# Nanobody design against a putative acetyltransferase

The target is a putative acetyltransferase from Boseongicola.

Target sequence: MNDVSIRAAESKDADAIRAVINAAYAVWSVTLPDLPNVASGVAEDIAAGRVWIATEREVTIGCLIGSVVLGRWHLANIAVAPDHGRRGVGQALMAFAVAQATMSGVDEMALATHRKMRGVIAFYKRLGWEVSGEDGNKVMMRRGIER

Starting nanobody, numbered sequentially rather than by an antibody scheme: QVQLQESGGGLVMTGGSLRLSCAVSGRSLITYSIAWFRQAPGKEREFVSGMMWSADSTYSADSVKDRFTISRDKTKNTVYLQMNSLKPEDTAVYYCAAIDLLRRPGPRNPSSYYYWGQGTQVTVSS

Modelled complex:
């Protein structure tokens, strides 16, 4: 399937975005009680231009939240509907984030994740991210951008 | 591997238009940037316009952004460059190039691109 399309989110997308985020994080919400509310603030993020969605045949199947923070492109969230995780949607959203970061003129990207989400950390490492620090259960990661 | 083939070059008068095509094959483009570069005689290859395959947004060099438009047709696996208001300084060999943005994130830098077409000559006469 090559029909994945990425666009900026609009206010009408907010419910679909929350549904994708909640579905993508459902397995961890039970086992990691210190995980923050990953679906909060979506409407505000959309209004600020920080949200993009991946769609397939007009159905929202993934989202990306991020922006420049303190001179680095901060990846706040990347989520893919569980039924679409093996179809390259997460990789497409990451490639889009890398392109956004490059065009914004920063030299690196940053994210924070939970140390116990080991599969997610492994996914980021395969895509060129490295651990840059730890603080309790928070793992900070970075990725350089070649211009 | 990704294969690229340009077409649509030719001779055109100043002020005229051309549309270049780049047929892309070989593998999924879901994480790829496709871009046009050009090289005039005696000059370095320079970025013209590009887009990520999976996104609608595009990016262009300042010198062409008001005259050239990049687009793609996913059903034909083809990228286009519509060139309007052509000037003699647009004379060059035009190359289509592709890169996996997850491996090389510099979509404007020709040294980041692994896959290149053979080029198509555009000549703009006075």
């Amino acid at each position: 399937m090559n029909d994945v399309s990425i666009r900026a989110a609009e206010s009408k997308d907010a419910d679909a975005i929350r549904a994708v985020i909640n579905a993508a994080y459902a397995v961890w919400s039970v086992t990691l009680p210190d995980l923050p509310n990953v679906a909060s603030g979506v409407a505000e993020d959309i209004a600020a231009g920080r949200v993009w969605i991946a769609t397939e045949r007009e159905v929202t199947i993934g989202c990306l939240i991020g922006s420049v923070v303190l001179g680095r492109w901060h990846l706040a969230n990347i989520a893919v509907a569980p039924d679409h995780g093996r179809r390259g949607v997460g990789q497409a959203l990451m490639a889009f984030a890398v392109a956004q970061a490059t065009m914004s003129g920063v030299d690196e990207m940053a994210l924070a994740t939970h140390r116990k989400m080991r599969g997610v950390i492994a996914f980021y490492k395969r895509l060129g991210w490295e651990v840059s620090g730890e603080d309790g259960n928070k793992v900070m990661m970075r990725r350089g951008i070649e211009r | 591997q990704v294969q690229l083939q340009e077409s649509g070059g030719g001779l055109v008068m100043t002020g005229g238009s051309l549309r270049l095509s780049c047929a892309v094959s070989g593998r999924s483009l879901i994480t790829y940037s496709i871009a046009w570069f050009r090289q005039a005689p005696g000059k370095e290859r320079e970025f013209v316009s590009g887009m990520m395959w999976s996104a609608d947004s595009t990016y262009s060099a300042d010198s062409v952004k008001d005259r050239f438009t990049i687009s793609r047709d996913k059903t034909k696996n083809t990228v286009y460059l519509q060139m309007n208001s052509l000037k003699p300084e647009d004379t060059a060999v035009y190359y289509c190039a592709a890169i996996d943005l997850l491996r090389r994130p510099g979509p404007r830098n020709p040294s980041s691109y692994y896959y290149w077409g053979q080029g198509t000559q555009v000549t703009v006469s006075s």

All structures and effects on binding described here are computed, not measured.

## CDR3 and CDR1 along the target's helix

The first trial changes the binder's proline 107 to asparagine, which likely leaves complex formation about the same. This CDR3 proline rests against the target's Thr102, which asparagine only grazes. The binder's Pro105 loses its hold on target Val98 and Thr102, while its Asp56 gains a backbone hydrogen bond to target Ile6 and its Leu101 meets target Ala95. These shifts may cancel, and the starting design remains the current lead.

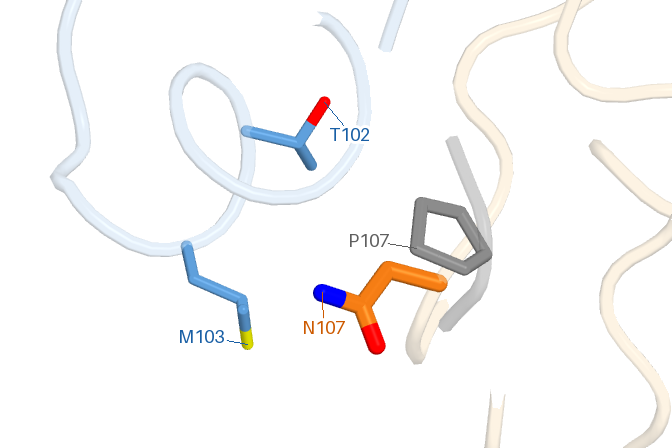
Proline 107 to asparagine near Thr102 and Met103, with the old side chain gray, the new one orange and target residues blue. Only one of the repeated predictions is pictured each time, with dashes for its possible hydrogen bonds; the text counts only contacts that most of the models share.

With serine 28 to glycine in CDR1, the binder likely ranks below the current lead. Serine only brushes the target's Asn2, and the variant has no reliable pose. So faint a contact hardly explains the loss, though glycine may loosen the loop.

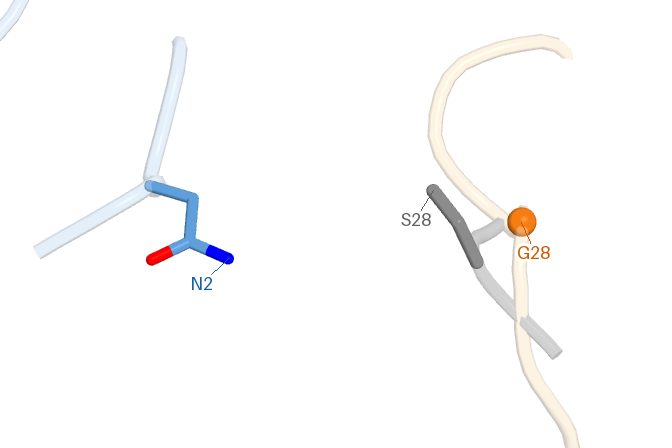
Serine 28 to glycine, shown with the target's Asn2.

The predicted verdict on leucine 102 to valine in CDR3 is much worse. Leucine lies against Gln91, Met94 and Ala95 of the target's helix, and its backbone hydrogen-bonds to target Arg143. The variant cannot be placed with confidence. Valine is shorter and branches next to the backbone, so it may be unable to fill the same space.

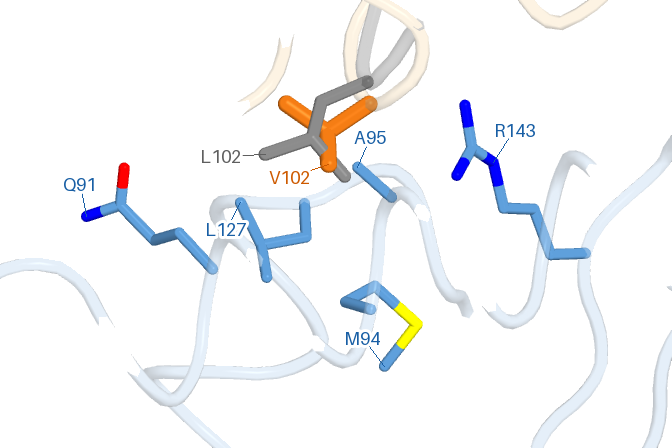
Leucine 102 to valine among the target's Gln91, Met94, Ala95, Leu127 and Arg143.

Once proline 105 is changed to serine, the predicted interaction is roughly preserved. This CDR3 proline touches the target's Val98, Ile145 and Glu146, with a backbone hydrogen bond to Thr102. Serine keeps that bond and the Glu146 contact and adds a bond to the Glu146 backbone, while the binder's Leu101 reaches target Ala95. These gains may offset the lost nonpolar packing, and the lead is unchanged.

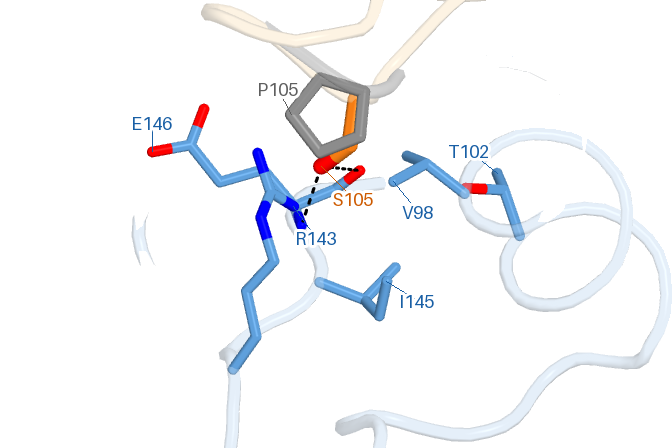
Proline 105 to serine beside the target's Val98, Thr102, Arg143, Ile145 and Glu146.

Changing threonine 31 to leucine in CDR1 likely disfavors complex formation strongly. Threonine sits against the target's Gln91 and Ala95, and with leucine no dependable pose emerges. The longer side chain may lack room so close to the helix.

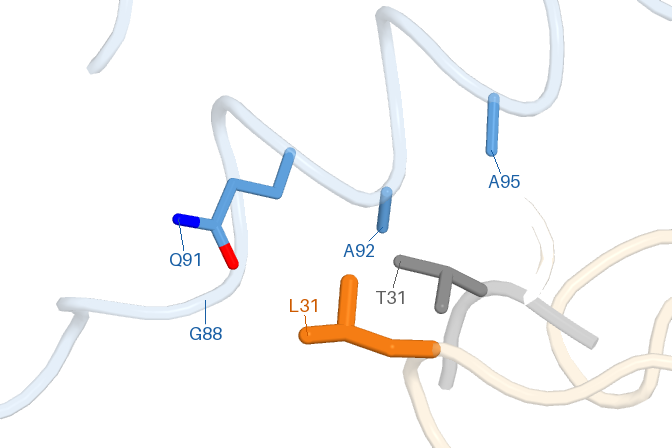
Threonine 31 to leucine facing the target's Gly88, Gln91, Ala92 and Ala95.

With threonine 31 to valine, the binder likely ranks alongside the current lead, which stays in place. Valine has nearly the shape of threonine and touches the same target residues, Gln91 and Ala95. The binder's Asp56 gains a backbone bond to target Ile6, and its Leu102 loses target Gln91. Size and shape appear to matter more here than the hydroxyl group.

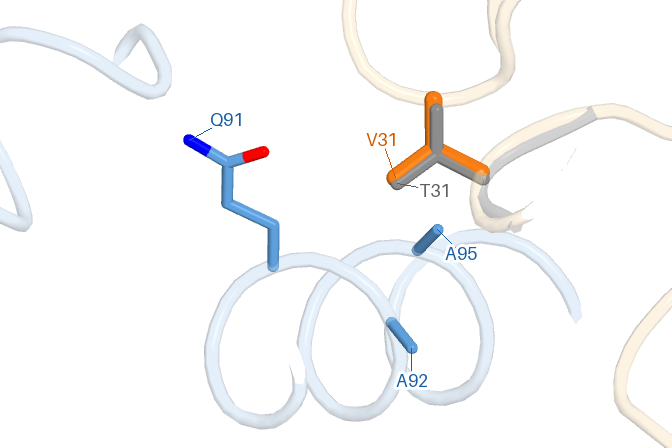
Threonine 31 to valine next to the target's Gln91, Ala92 and Ala95.

## CDR2 and CDR1 at the target's N-terminus

Serine 54 to tryptophan in CDR2 comes out far worse in the prediction. The serine backbone hydrogen-bonds to that of Ile6 in the target's first strand, whereas the variant finds no convincing pose. A bulky indole ring may not fit between the strand and the neighboring helix while the backbones stay paired.

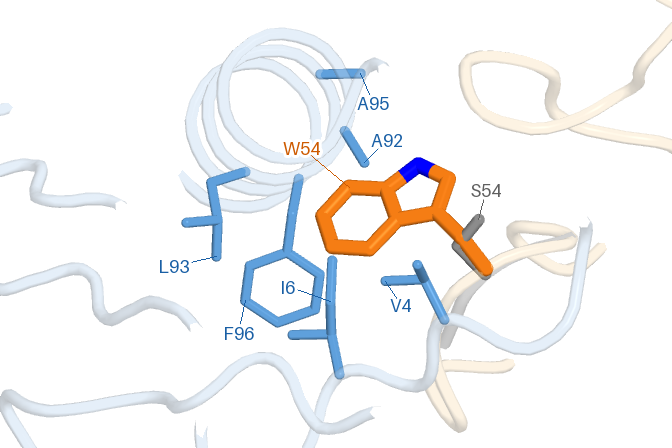
Serine 54 to tryptophan, laid onto the earlier design's pose, with the target's Val4, Ile6, Ala92, Leu93, Ala95 and Phe96.

Once alanine 55 is changed to histidine, the modelled interaction is severely undermined. The methyl group of this CDR2 alanine rests on the target's Phe96, and the variant's placement is uncertain. A larger, more polar ring is probably a poor match for this close nonpolar contact.

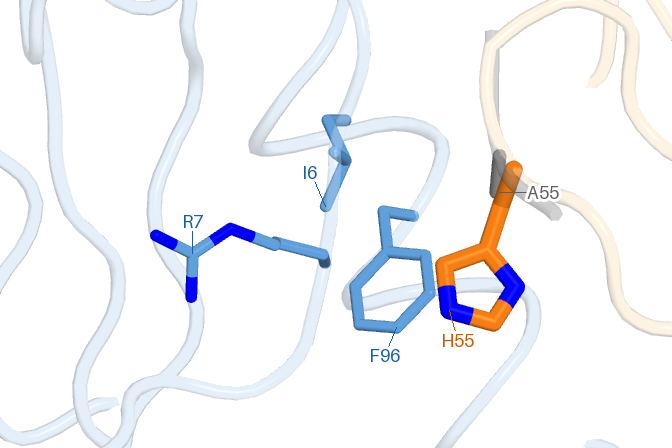
Alanine 55 to histidine near the target's Ile6, Arg7 and Phe96.

Changing serine 28 to histidine likely has little effect on complex formation, and the lead stands. Serine's faint touch on the target's Asn2 gives way to no lasting contact, while the binder's framework Lys74 gains a hydrogen bond to target Ser5. Position 28 seems to contribute little directly.

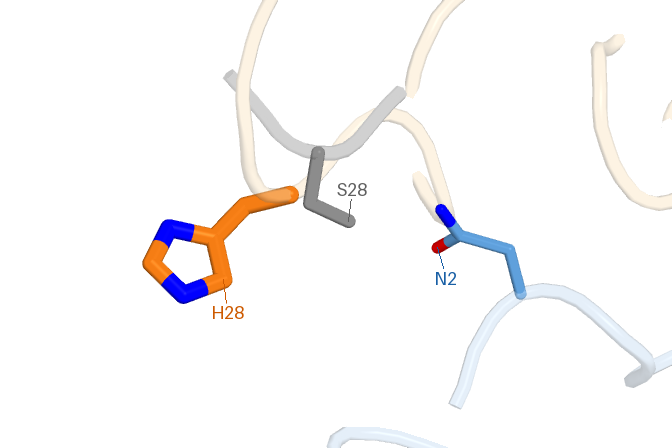
Serine 28 to histidine, shown with the target's Asn2.

With serine 28 to tryptophan, the binder likely ranks far below the current lead. There is little to lose at the target's Asn2, yet the variant has no trustworthy pose, so the contacts leave this unexplained. Since histidine is tolerated and glycine is not, size alone cannot account for this position.

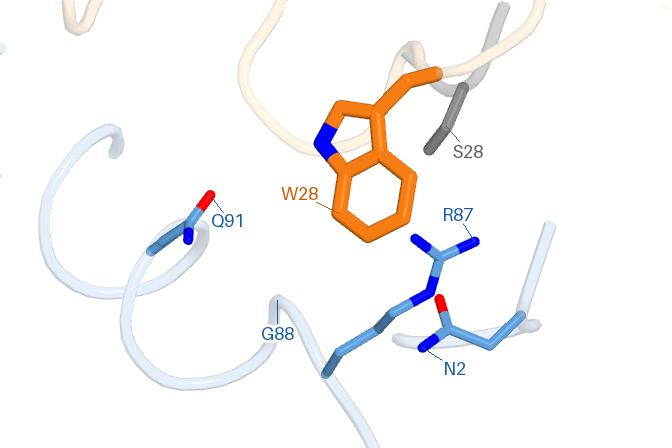
Serine 28 to tryptophan with the target's Asn2, Arg87, Gly88 and Gln91.

In a word, the prediction for serine 54 to leucine is better. Leucine keeps the backbone bond to the target's Ile6 and adds packing against Val4. The binder's Asp56 also pairs with the Ile6 backbone, and its Lys74 bonds to target Ser5 and the Asn2 backbone. In exchange, the binder's Ile30 leaves target Val4 and Ala92, and its Leu102 leaves Gln91. A medium-sized nonpolar side chain seems to suit the strand's hydrophobic residues where tryptophan is too large. This design becomes the current lead.

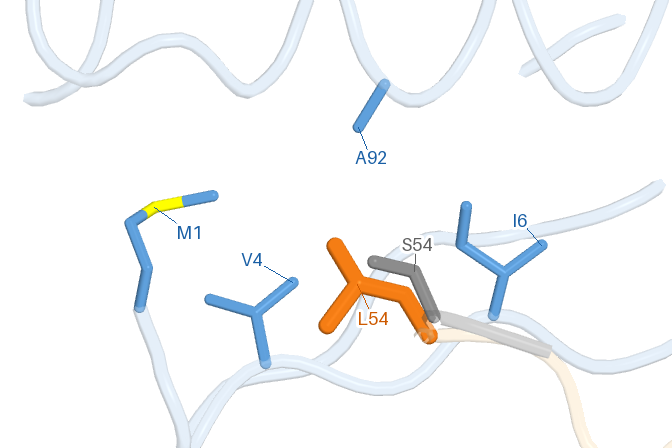
Serine 54 to leucine beside the target's Met1, Val4, Ile6 and Ala92.

## CDR3 and CDR2 on the helix face

Once proline 107 is changed to isoleucine, the predicted interaction is strengthened. The contact moves from the target's Thr102 to Met103, although the binder's Asp56 loses its backbone bond to target Ile6. Isoleucine plausibly offers methionine a nonpolar partner that the earlier asparagine could not. The replacement joins Leu54 in the current lead.

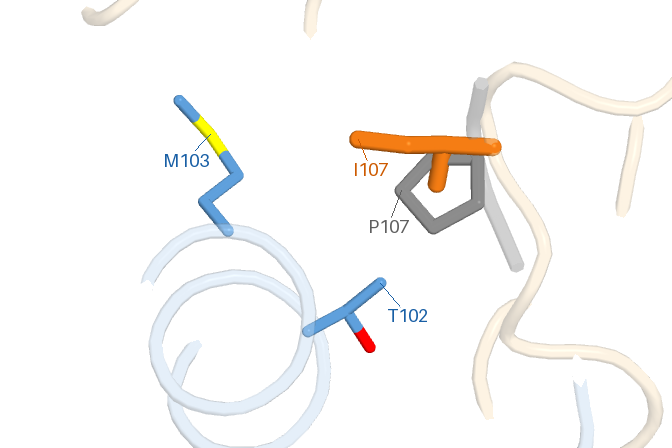
Proline 107 to isoleucine near the target's Thr102 and Met103.

Changing leucine 54 to isoleucine likely disfavors complex formation. The backbone bond to the target's Ile6 survives, but the side chain packs against Ile6 and Ala92 instead of Val4. The binder's Ile30 trades target Gly88 for Ala92, its Met52 loses Ala92, and its Lys74 loses the Asn2 backbone. The two side chains are equal in size, so the branch point probably matters, and leucine stays.

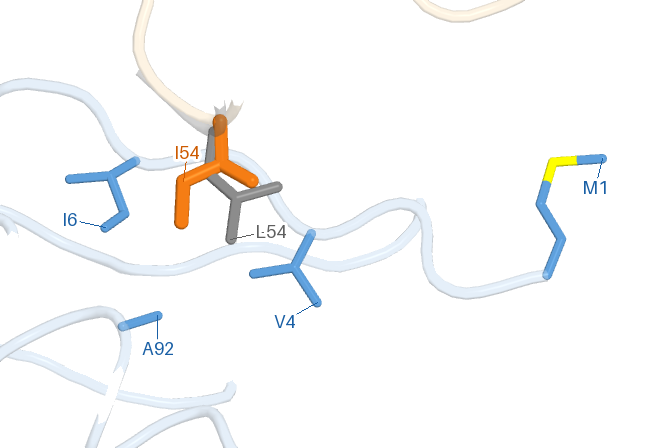
Leucine 54 to isoleucine among the target's Met1, Val4, Ile6 and Ala92.

With methionine 52 to phenylalanine in CDR2, the binder likely ranks below the current lead. Methionine spans the target's Ala92, Ala95 and Phe96, while the ring touches Phe96 and Ala99. The binder's Leu54 and Ala55 gain contact with target Ile6, and its Leu101 with Ala99, but this evidently does not compensate. A flexible chain may follow the helix surface better than a rigid ring.

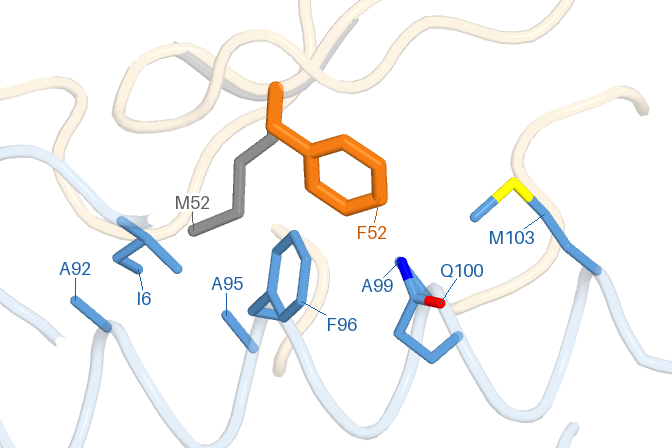
Methionine 52 to phenylalanine with the target's Ile6, Ala92, Ala95, Phe96, Ala99, Gln100 and Met103.

## CDR3 around the target's Met94 and Val98

The computed verdict on leucine 102 to tyrosine is far worse. In the current lead, leucine touches the target's Met94 and Ala95 and bonds through its backbone to Arg143. The variant yields no credible pose, perhaps because a long ring with a polar tip cannot settle where leucine does.

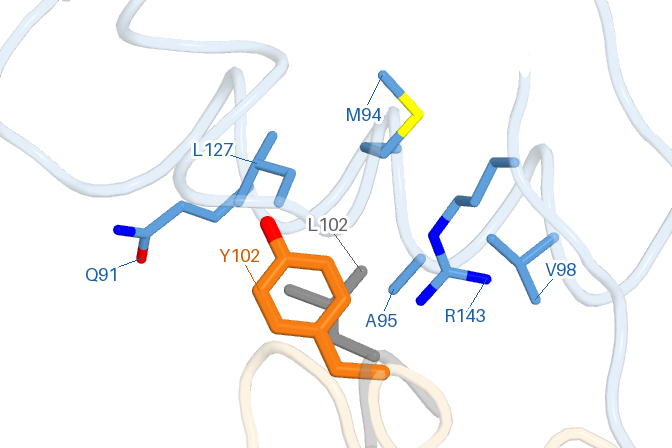
Leucine 102 to tyrosine among the target's Gln91, Met94, Ala95, Val98, Leu127 and Arg143.

Once leucine 101 is changed to proline, the interaction is expected to strengthen. Leucine touches the target's Ala95, whereas proline lies against Val98. The binder's Met52 shifts from target Ala92 to Ala99, its Leu54 adds Ile6, and its Arg108 reaches Met103. Proline restricts the backbone and may hold CDR3 in a shape that suits the helix. It is carried into the current lead with Leu54 and Ile107.

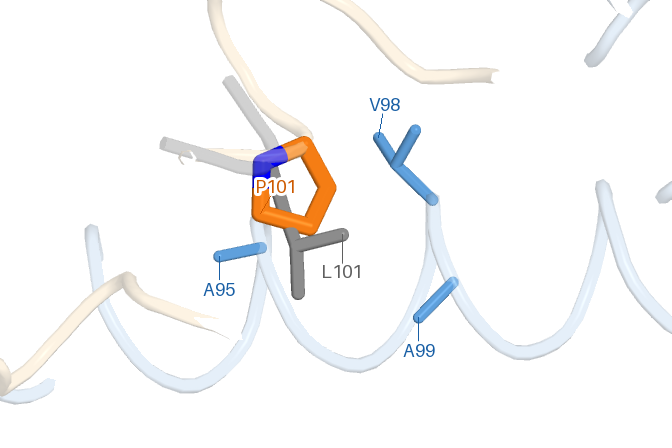
Leucine 101 to proline facing the target's Ala95, Val98 and Ala99.

Changing leucine 102 to phenylalanine likely disfavors complex formation by a wide margin. The new residue keeps leucine's contacts with the target's Gln91, Met94 and Ala95 and the backbone bond to Arg143, and it also reaches Val98 and Leu127. The contacts do not explain the drop. The ring may crowd the site, so touching more of the target need not mean fitting it better.

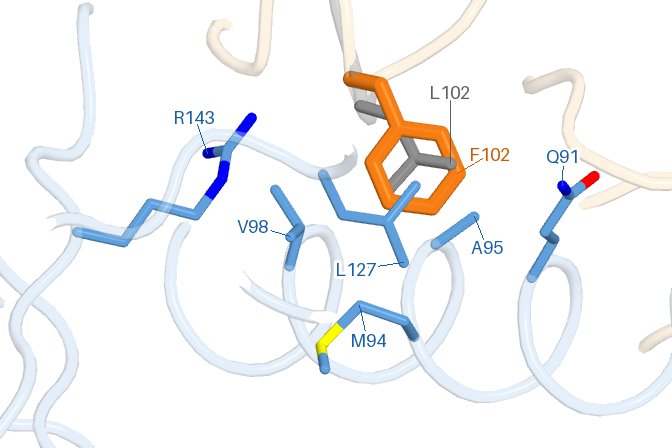
Leucine 102 to phenylalanine among the target's Gln91, Met94, Ala95, Val98, Leu127 and Arg143.

With leucine 102 to lysine, the binder likely ranks well below the current lead, a large loss. Lysine retains leucine's contacts, reaches the target's Leu127 and hydrogen-bonds to Gln91. The binder's Pro101 gains target Ala95 and Ala99, but its Thr31 loses Ala95 and its Lys74 loses the Asn2 backbone. The new hydrogen bond probably cannot repay the cost of placing a charge among nonpolar residues near Arg143.

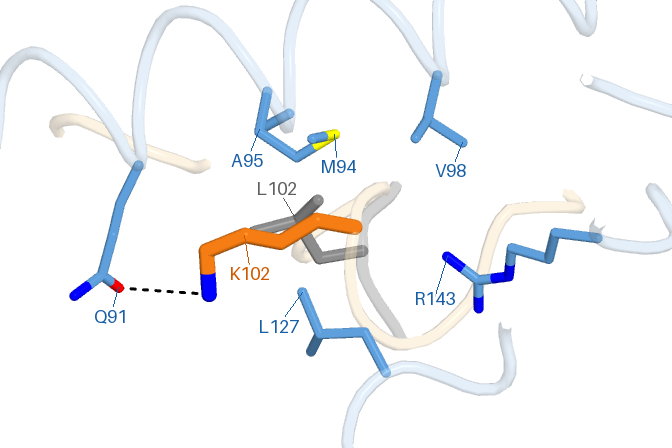
Leucine 102 to lysine among the target's Gln91, Met94, Ala95, Val98, Leu127 and Arg143.

## The interface as a whole

The best design combines serine 54 to leucine, proline 107 to isoleucine and leucine 101 to proline. It is predicted to bind far better than the start, with a confidently modelled interface.

Final sequence: QVQLQESGGGLVMTGGSLRLSCAVSGRSLITYSIAWFRQAPGKEREFVSGMMWLADSTYSADSVKDRFTISRDKTKNTVYLQMNSLKPEDTAVYYCAAIDPLRRPGIRNPSSYYYWGQGTQVTVSS

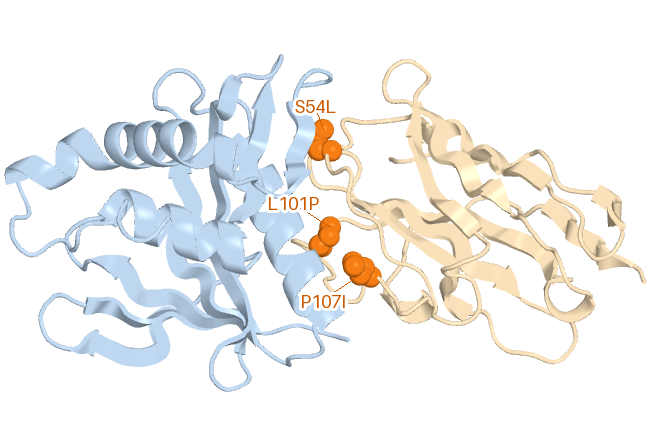
The whole final complex, with the target pale blue, the binder pale orange and the side chains that differ from the start as orange spheres.

The predictions favor a binder that covers the target's helix from Gln91 to Met103 with well-fitted, mostly nonpolar side chains and forms backbone hydrogen bonds on either side. At the N-terminal strand, the binder's Leu54 and Asp56 pair with target Ile6, supported by Lys74. At the C-terminal end, its Leu102, Gly106 and Asn109 bond to target Arg143, Glu146 and Arg147, respectively.

On the binder, the predictions favor leucine at 102 against target Met94 and Ala95, leucine at 54 against Val4 and Ile6, proline at 101 against Val98, and isoleucine at 107 against Met103. They also favor flexible methionine at 52, small alanine at 55 and compact threonine or valine at 31. Position 105 accepts proline or serine, and position 28 serine or histidine.

They argue against aromatic rings at 52, 54, 55 and 102, early branching at 54 and 102, lysine at 102, leucine at 31, and glycine or tryptophan at 28. Against this target, matching the shape of each site appears to count for more than adding bulk or contacts.